# Mutating an antibody Fv against an IrrE-like protein

The target is an IrrE N-terminal-like domain-containing protein from Bacillales.

Target sequence: MPNEIKVGGMIYSVVEKEAVIIDDDRNHAGKCNYTECQIELLSSLNPLRKEQTFFHELTHAILYEAGYMYDEHDEDLVDRFAIVAHQVFKDNWSNDVAVDVTMTYGGEEVSRKVHVTGSRL

Starting Fv, numbered sequentially along each chain: VH: QVQLVQSGAEVKKPGASVKVSCKASGYPLREAATHWVRQAPGQGLEWMGETLPRHGFATYNEKFKGKATMTRDTSTSTAYMELSSLRSEDTAVYYCTISVGGKGSGTYWGQGTLVTVSS VL: DIVMTQTPLSLSVTPGQPASISCRSSQSIVAENGITFIEWYLQKPGQSPKLLIYKLSNRFSGVPDRFSGSGSGTGFTLKISRVEAEDVGVYYCFQGLRIPLTFGGGTKLEIK

Here is the predicted structure of the unmutated complex.
Amino acid sequence: MPNEIKVGGMIYSVVEKEAVIIDDDRNHAGKCNYTECQIELLSSLNPLRKEQTFFHELTHAILYEAGYMYDEHDEDLVDRFAIVAHQVFKDNWSNDVAVDVTMTYGGEEVSRKVHVTGSRL
Amino acid sequence: QVQLVQSGAEVKKPGASVKVSCKASGYPLREAATHWVRQAPGQGLEWMGETLPRHGFATYNEKFKGKATMTRDTSTSTAYMELSSLRSEDTAVYYCTISVGGKGSGTYWGQGTLVTVSS
Amino acid sequence: DIVMTQTPLSLSVTPGQPASISCRSSQSIVAENGITFIEWYLQKPGQSPKLLIYKLSNRFSGVPDRFSGSGSGTGFTLKISRVEAEDVGVYYCFQGLRIPLTFGGGTKLEIK
């Protein structure tokens, strides 16, 4: 997870917490705090669920910075959008790149896939 | 008004699995954290894990990762916990609970499900 | 893991007399917003646990006002101002802030 993310003209910090509390209710997966520009993630989530939760809270931040008040954010819409947005990012900006390498050995062409891993986030 | 009704007692052999159900009424399951707690015979209470509100993501006590799988079906208002690779030390009463926030705050418990594992 | 230590392990009380049960956490269970996530439960013989107190001092619906919770930081107390026969059972404290969530070891209350 990044330590911060720029949303429009604002910079949101991204923090992991042992408890994420909304309306005095414990054990939430994540929270977007618009006043503090902070995205909170529950530290006990497995890595993929933490990424999914990050996209959920990021969607809230995007809607807020686009001018939608927090009470206009439909949680079901946000969740469905975030699930697909997460997958779009994973599918199109993956660090895992497969490259076909073609070689000639003894007059014969041989090809194989080589995986290249790098950090883009 | 919040009520949790669990499936009946189970007797299983070592190596089998069991799936305990917990049907909630009087509060929308989607909006609550559902917890699972076990109590071995003559012992105290042990928290096993939970499913979070909304998405239903599970978080586990490390002791039960790989052993327990916690899920729910909000359309039938039913939570589930599956225990795999049962051993005699898994013999216990298993409780579901839900924690609700806001007005009417509190934690509600099911009646418990005795799972007995014997050879 | 946060260890919840209850004392005493058992308690015999004459009906009408007060009782006090202590619970100590190995770490603070006070959230950043000031809420203390401690709960108290009573498990009567043959029954599931029932919530008595949540968020330090709030009585759950239907719980008599002779039950009260208090404490700060790492030390917590459940008090029963006048013990009745129906109060017999095992009392558990519980912290609901930090995963894994944890119960105390239990305190058995009996009538003398």
């Amino acid at each position: 997870m990044p330590n911060e993310i720029k949303v429009g003209g604002m910079i949101y910090s991204v923090v992991e917490k042992e408890a994420v509390i909304i309306d005095d209710d414990r054990n939430h997966a994540g929270k977007c705090n618009y006043t503090e520009c902070q995205i909170e993630l529950l530290s006990s989530l497995n890595p993929l669920r933490k990424e999914q939760t990050f996209f959920h809270e990021l969607t809230h931040a995007i809607l807020y910075e686009a001018g939608y008040m927090y009470d206009e954010h439909d949680e079901d819409l946000v969740d469905r959008f975030a699930i697909v947005a997460h997958q779009v990012f994973k599918d199109n900006w993956s660090n895992d790149v497969a490259v076909d390498v073609t070689m000639t050995y003894g007059g014969e062409e041989v090809s194989r896939k080589v995986h290249v891993t790098g950090s883009r986030l | 008004q919040v009520q949790l009704v669990q499936s009946g007692a189970e007797v299983k052999k070592p190596g089998a699995s069991v799936k305990v159900s917990c049907k909630a009424s009087g509060y929308p399951l989607r909006e609550a954290a559902t917890h699972w707690v076990r109590q071995a015979p003559g012992q105290g209470l042990e928290w096993m894990g939970e499913t979070l509100p909304r998405h239903g993501f599970a978080t586990y006590n490390e002791k039960f990762k790989g052993k327990a799988t916690m899920t729910r079906d909000t359309s039938t208002s039913t939570a589930y916990m599956e225990l795999s690779s049962l051993r005699s030390e898994d013999t216990a009463v298993y409780y579901c609970t839900i924690s609700v926030g806001g007005k009417g705050s509190g934690t509600y418990w099911g009646q418990g499900t005795l799972v007995t594992v014997s050879s | 893991d946060i260890v919840m230590t209850q004392t005493p392990l058992s308690l015999s009380v004459t009906p009408g007399q007060p009782a006090s049960i202590s619970c100590r956490s190995s770490q603070s269970i006070v959230a950043e917003n000031g809420i203390t996530f401690i709960e108290w439960y009573l498990q009567k013989p043959g029954q599931s646990p029932k919530l008595l107190i949540y968020k330090l001092s709030n009585r759950f619906s239907g719980v008599p006002d002779r039950f009260s919770g208090s404490g700060s930081g790492t030390g917590f107390t459940l008090k029963i101002s006048r013990v009745e026969a129906e109060d017999v059972g095992v009392y558990y404290c519980f912290q609901g802030l930090r995963i894994p969530l944890t119960f105390g070891g239990g305190t058995k209350l009996e009538i003398k």

Every structure and binding effect described here is a computed prediction, not a measurement.

## 1. Heavy-chain A33G/P53K

The heavy-chain mutant A33G/P53K is predicted to bind more tightly than the starting design and becomes the baseline. Heavy-chain Pro53 only grazes the target's loop residues Asn27 and His28. Lys53 packs against both, makes a backbone-to-backbone hydrogen bond with Asn27 and forms a salt bridge with target Asp25. The small Gly33 may leave room for Asn27, which also gains a hydrogen bond to heavy-chain His35, but the two mutations' effects cannot be separated.

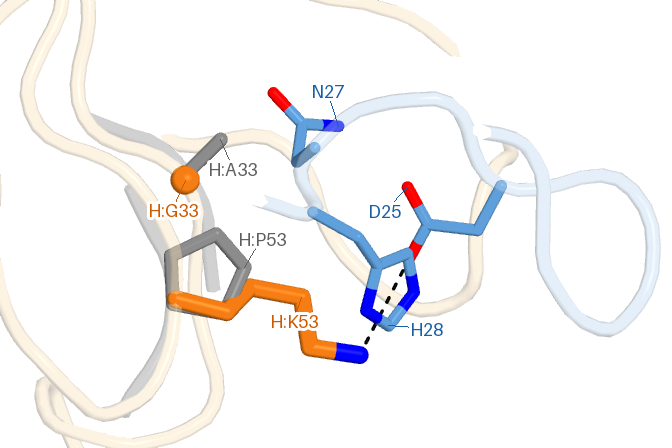
Heavy-chain A33G/P53K, with old side chains in gray, new ones in orange and target Asp25, Asn27 and His28 in blue. In every panel, a dashed line is a polar contact in that particular model; a bond that most other predictions lack is treated as absent in the text.

## 2. Heavy-chain G33A/H55L

With heavy-chain G33A/H55L, predicted binding is weaker, so the baseline stays. The restored alanine presses against target Asn27, which loses its hydrogen bonds to heavy-chain His35 and Ser99. Leu55 rests on target His56 but cannot replace the histidine's hydrogen bond to target Asp79. Crowding at Asn27 or a nonpolar group near an aspartate could be responsible.

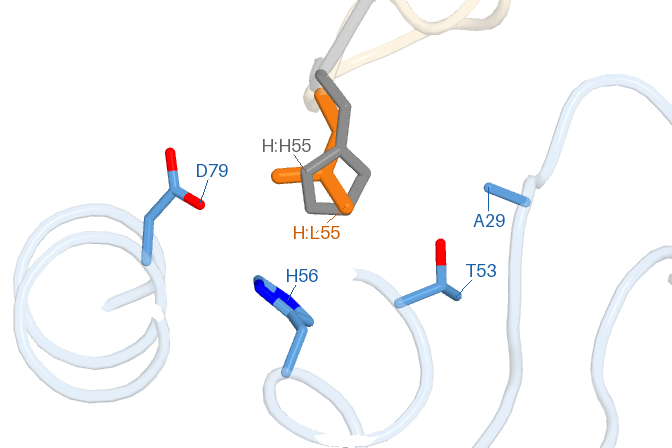
Heavy-chain H55L beside target Ala29, Thr53, His56 and Asp79.

## 3. Heavy-chain H55I, light-chain E32Q

Heavy-chain H55I with light-chain E32Q greatly underperforms the baseline in silico and is dropped. The mutant cannot be placed reliably on the target, so only the old contacts offer clues. Isoleucine cannot reproduce the hydrogen bond from His55 to target Asp79, and glutamine lacks the charge that pairs Glu32 with target Lys17.

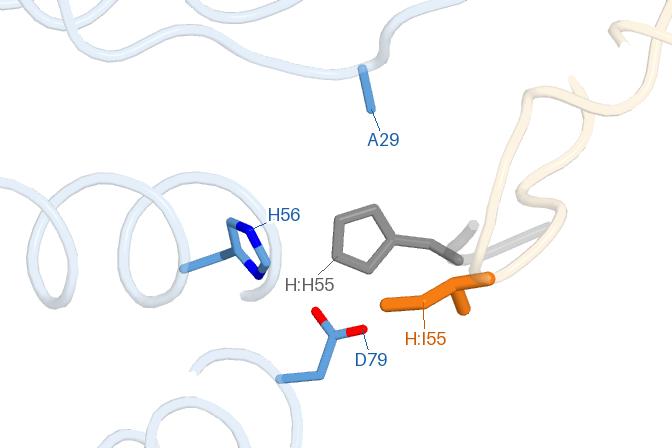
Heavy-chain H55I with target Ala29, His56 and Asp79.

## 4. Heavy-chain L52F/H55Q

Heavy-chain L52F/H55Q improves the modelled interface greatly, giving a new baseline. Phe52 covers the same target residues as leucine (Asn27, His28, Ala29 and Leu42), perhaps more fully with its broad ring. Gln55 lies against target His56 and Asp79 without the earlier hydrogen bond, so that bond appears dispensable.

The bonding around target Asn27 also rearranges. It leaves heavy-chain His35 and now hydrogen-bonds to heavy-chain Glu50 and the backbone of Thr51 and Lys53. This network may contribute to the gain, though neither mutation can be credited alone.

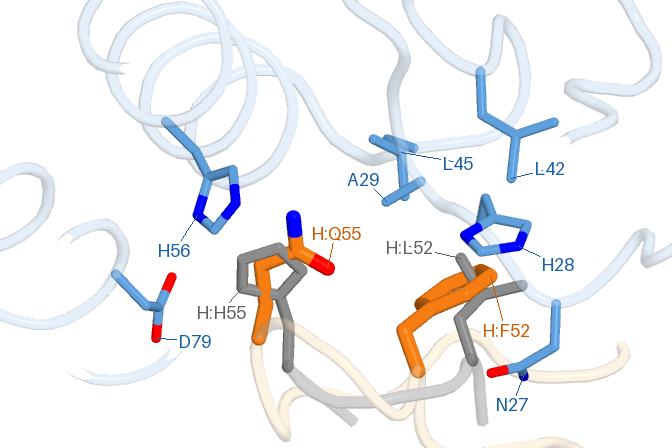
Heavy-chain L52F/H55Q among target Asn27, His28, Ala29, Leu42, His56 and Asp79.

## 5. Heavy-chain F52M, light-chain A31Q

Combining heavy-chain F52M with light-chain A31Q is predicted to be very harmful, and neither is kept. Methionine reaches the same target residues as phenylalanine, and Gln31 packs on target Ile21, which alanine only brushes. However, target Asn27 loses its network with heavy-chain Glu50 and Thr51 and returns to His35. A rigid ring may support that network better than a flexible side chain does.

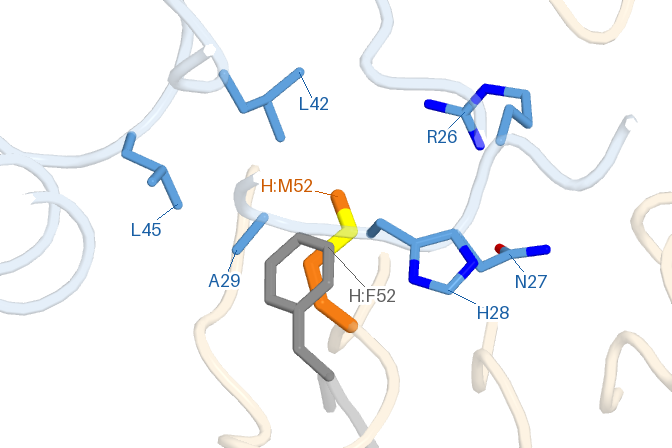
Heavy-chain F52M next to target Asn27, His28, Ala29 and Leu42.

## 6. Heavy-chain G102D, light-chain I35V

Heavy-chain G102D with light-chain I35V makes predicted binding stronger, and both join the baseline. Asp102 packs against target Asp24, where glycine has no steady contact, while the shorter Val35 largely withdraws from it. Light-chain Phe37 gains contact with Asp24, and light-chain Lys55 trades a hydrogen bond to its backbone for a salt bridge. Heavy-chain Lys53 also adds a hydrogen bond to target Asn27.

Neighbouring aspartates should repel, so the benefit may come from these surrounding adjustments more than from the new aspartate's own contact.

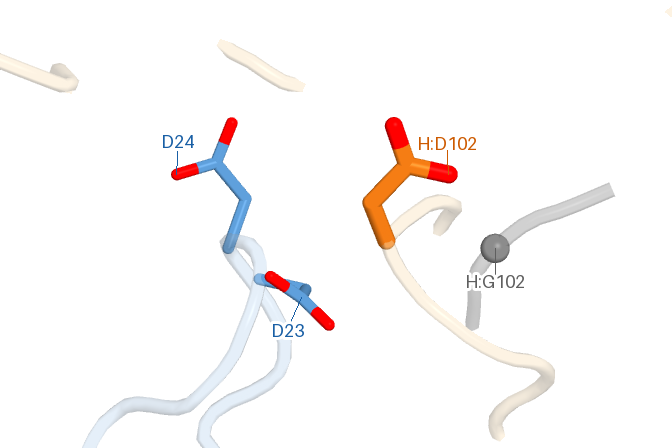
Heavy-chain G102D near target Asp23 and Asp24, with the old binder overlaid on the new pose.

## 7. Heavy-chain K53P, light-chain L101I

The mutant carrying heavy-chain K53P and light-chain L101I is predicted to bind much more weakly and is set aside. Proline has neither a charge nor a backbone NH, and the lysine's salt bridge to target Asp25 and hydrogen bonds to Asn27 disappear. Ile101 also loses most of the leucine's contact with target Arg26. Together with the first mutant, this suggests that Lys53 matters.

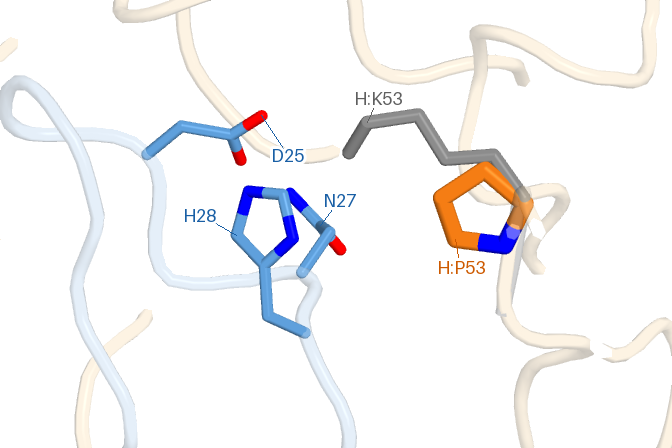
Heavy-chain K53P facing target Asp25, Asn27 and His28.

## 8. Heavy-chain F52Y, light-chain I99L

Heavy-chain F52Y with light-chain I99L is predicted to be harmless but brings no clear gain, so the baseline stands. Tyr52 keeps the packing on target Asn27, His28 and Ala29, though not on Leu42. Leu99, like isoleucine, only skims target Arg26, Leu42 and Ser44. Either aromatic ring seems acceptable at heavy-chain position 52.

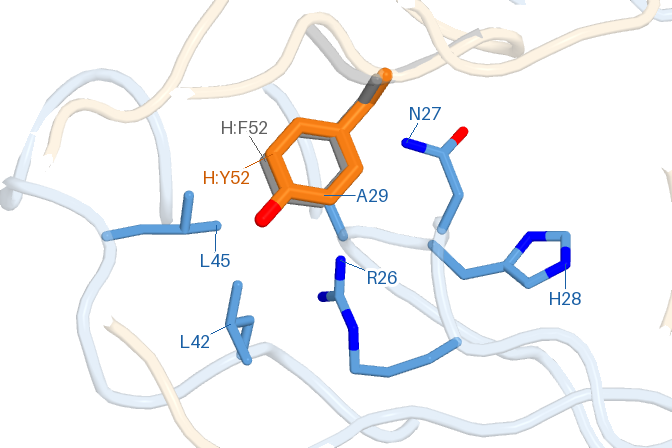
Heavy-chain F52Y alongside target Asn27, His28, Ala29 and Leu42.

## 9. Heavy-chain S99A, light-chain F37L

With heavy-chain S99A and light-chain F37L, the modelled interface deteriorates sharply, and the pair is discarded. Ala99, like serine, makes only marginal contact with target Asn27. Leu37 settles on target Arg26, giving up the ring's packing against Ile21 and Asp24. Asn27 also loses its bonds to heavy-chain Glu50 and Thr51, so the cost may be spread over both chains.

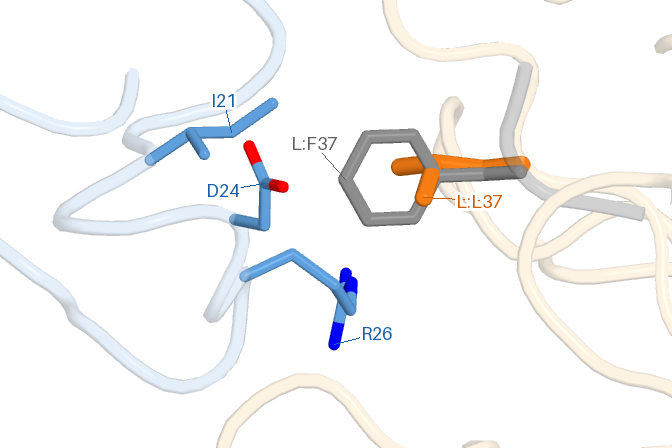
Light-chain F37L with target Ile21, Asp24 and Arg26.

## 10. Heavy-chain G33D/R54A

Heavy-chain G33D/R54A underperforms by a wide margin in silico and is not retained. Arg54 forms salt bridges with Glu57 and Glu75 on the target's helices and hydrogen-bonds to the backbone of target Gly30. Alanine can do none of this. Asp33 meanwhile presses on target Asn27, whose network with heavy-chain Glu50 and Thr51 breaks. Lost charge pairing and crowding are both plausible causes.

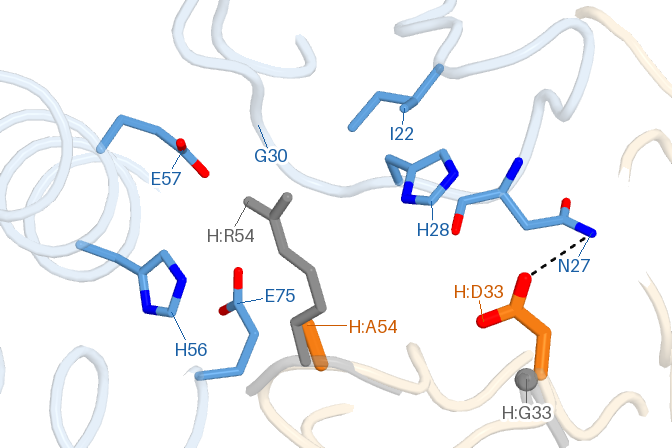
Heavy-chain G33D/R54A amid target Asn27, Gly30, Glu57 and Glu75.

## 11. Heavy-chain R54N, light-chain F37V

For heavy-chain R54N with light-chain F37V, predicted binding is far weaker, leaving the baseline unchanged. Asn54 still touches target Glu75, but this short, neutral side chain loses the salt bridges. Val37 gives up target Ile21 and Asp24 and scarcely reaches Arg26. A new hydrogen bond from heavy-chain Gln55 to target Thr53 apparently cannot compensate.

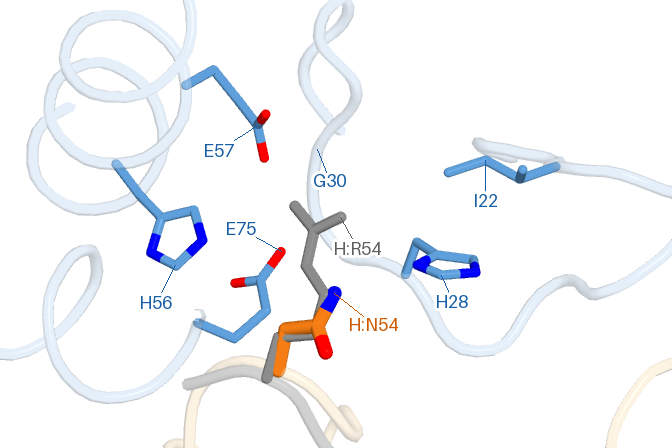
Heavy-chain R54N near target Gly30, Glu57 and Glu75.

## 12. Light-chain E32L/F37P

Light-chain E32L/F37P is predicted to be severely harmful and is rejected. No trustworthy bound structure emerges. Leucine cannot keep the salt bridge from Glu32 to target Lys17. Proline removes the ring that lies on target Ile21 and Asp24, and it may distort the binder's loop.

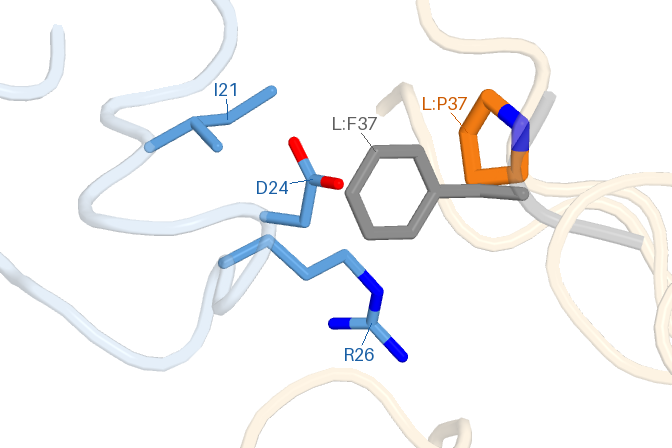
Light-chain F37P beside target Ile21, Asp24 and Arg26.

## 13. Heavy-chain S105N, light-chain L97Q

Heavy-chain S105N plus light-chain L97Q gives a mutant predicted to bind far more weakly, so neither is carried forward. Position 105 has no stable target contact before or after. Polar Gln97 loses the leucine's hydrophobic packing on target Ala19, and heavy-chain Asp102 parts from target Asp24. These modest changes do not fully explain so large a drop.

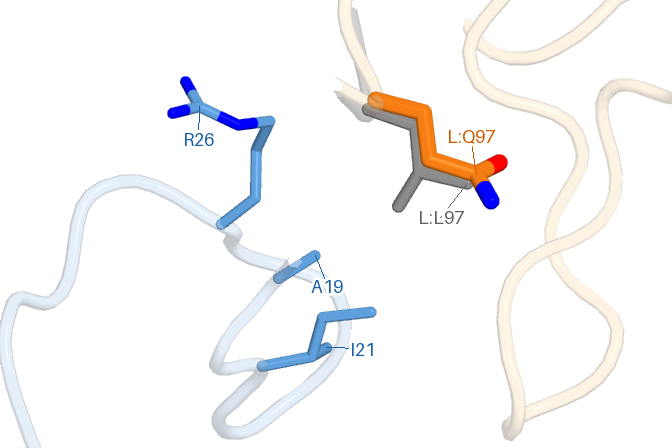
Light-chain L97Q with target Ala19, Ile21 and Arg26.

## 14. Heavy-chain G33P/D102L

Under heavy-chain G33P/D102L, the modelled interface deteriorates greatly, and the baseline holds. Leu102 removes the like-charge contact with target Asp24 and lies against Asp25 instead. Pro33 packs on target Asn27, which loses hydrogen bonds to heavy-chain Lys53. The salt bridge from heavy-chain Arg30 to target Asp76 also goes. Any relief from repulsion seems outweighed, possibly by proline crowding Asn27.

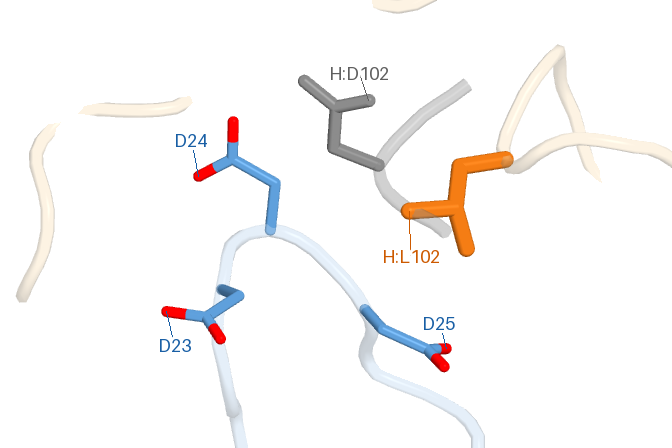
Heavy-chain D102L next to target Asp23, Asp24 and Asp25.

## 15. Heavy-chain G33R, light-chain E32L

Heavy-chain G33R with light-chain E32L heavily underperforms in silico and is dropped. Its placement is too uncertain for new contacts to be read. Arginine is probably too bulky for the space glycine leaves beside target Asn27, and leucine again removes the charge partner of target Lys17.

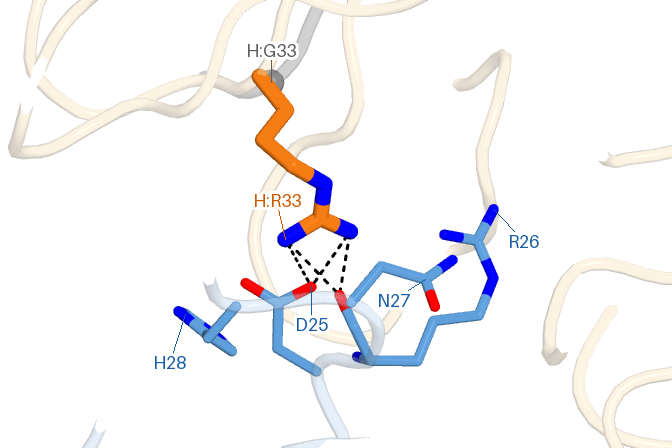
Heavy-chain G33R with target Asp25, Arg26, Asn27 and His28.

## 16. Heavy-chain F52N/K53S

Heavy-chain F52N/K53S makes predicted binding much weaker and is not adopted. Asn52 only brushes target Asn27, His28 and Ala29, where phenylalanine packs. Ser53 still hydrogen-bonds to the Asn27 backbone but loses the salt bridge to target Asp25. Hydrogen bonds appear elsewhere, including from heavy-chain Gln55 to target Asp79, yet they seem a poor substitute for the ring and the charge.

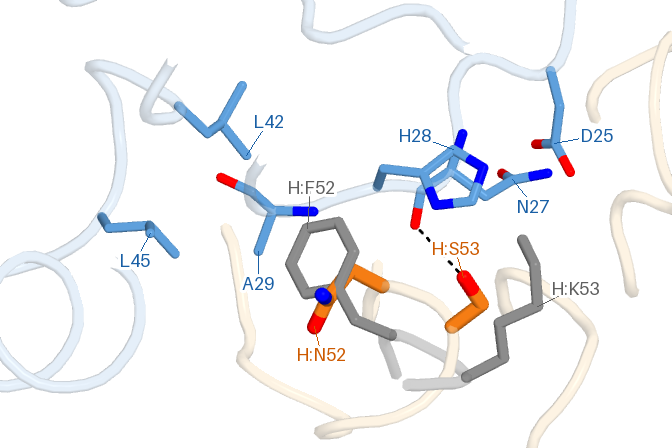
Heavy-chain F52N/K53S among target Asp25, Asn27, His28, Ala29 and Leu42.

## The resulting design and what the target favors

The best design is mutant 6, which carries heavy-chain A33G/L52F/P53K/H55Q/G102D and light-chain I35V. It is predicted to bind far more tightly than the starting Fv, with a confidently modelled interface.

Final Fv: VH: QVQLVQSGAEVKKPGASVKVSCKASGYPLREAGTHWVRQAPGQGLEWMGETFKRQGFATYNEKFKGKATMTRDTSTSTAYMELSSLRSEDTAVYYCTISVGDKGSGTYWGQGTLVTVSS VL: DIVMTQTPLSLSVTPGQPASISCRSSQSIVAENGVTFIEWYLQKPGQSPKLLIYKLSNRFSGVPDRFSGSGSGTGFTLKISRVEAEDVGVYYCFQGLRIPLTFGGGTKLEIK

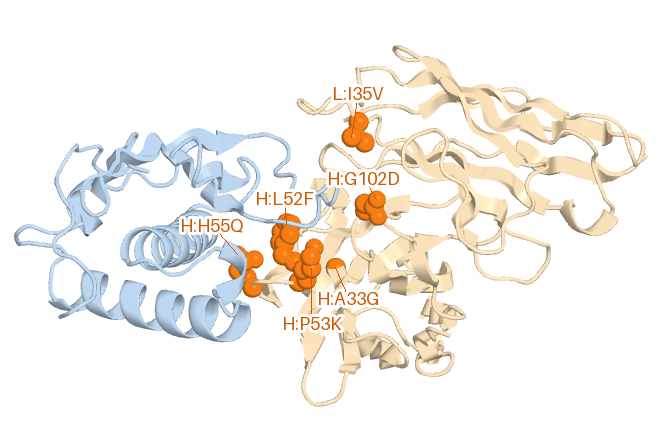
The final complex, with the target in pale blue, the binder in pale orange and side chains that differ from the start as orange spheres.

Because the mutations come in pairs, preferences at single positions are inferences. On the heavy chain, the predictions favor an aromatic ring at position 52 against target Asn27, His28 and Ala29, with Lys53 reaching target Asp25 and Arg54 reaching target Glu57 and Glu75. They favor leaving room for Asn27 with heavy-chain Gly33, while Glu50 and Thr51 hydrogen-bond to it. Polar glutamine suits heavy-chain position 55, and heavy-chain Asp102 is supported only together with light-chain Val35.

On the light chain, they favor keeping the acidic Glu32 opposite target Lys17, the aromatic Phe37 on target Ile21 and Asp24 and, less certainly, the hydrophobic Leu97 on target Ala19. They disfavor enlarging heavy-chain Gly33, placing aliphatic residues at heavy-chain position 55, removing either aromatic ring, or neutralizing the residues that pair with the target's charges.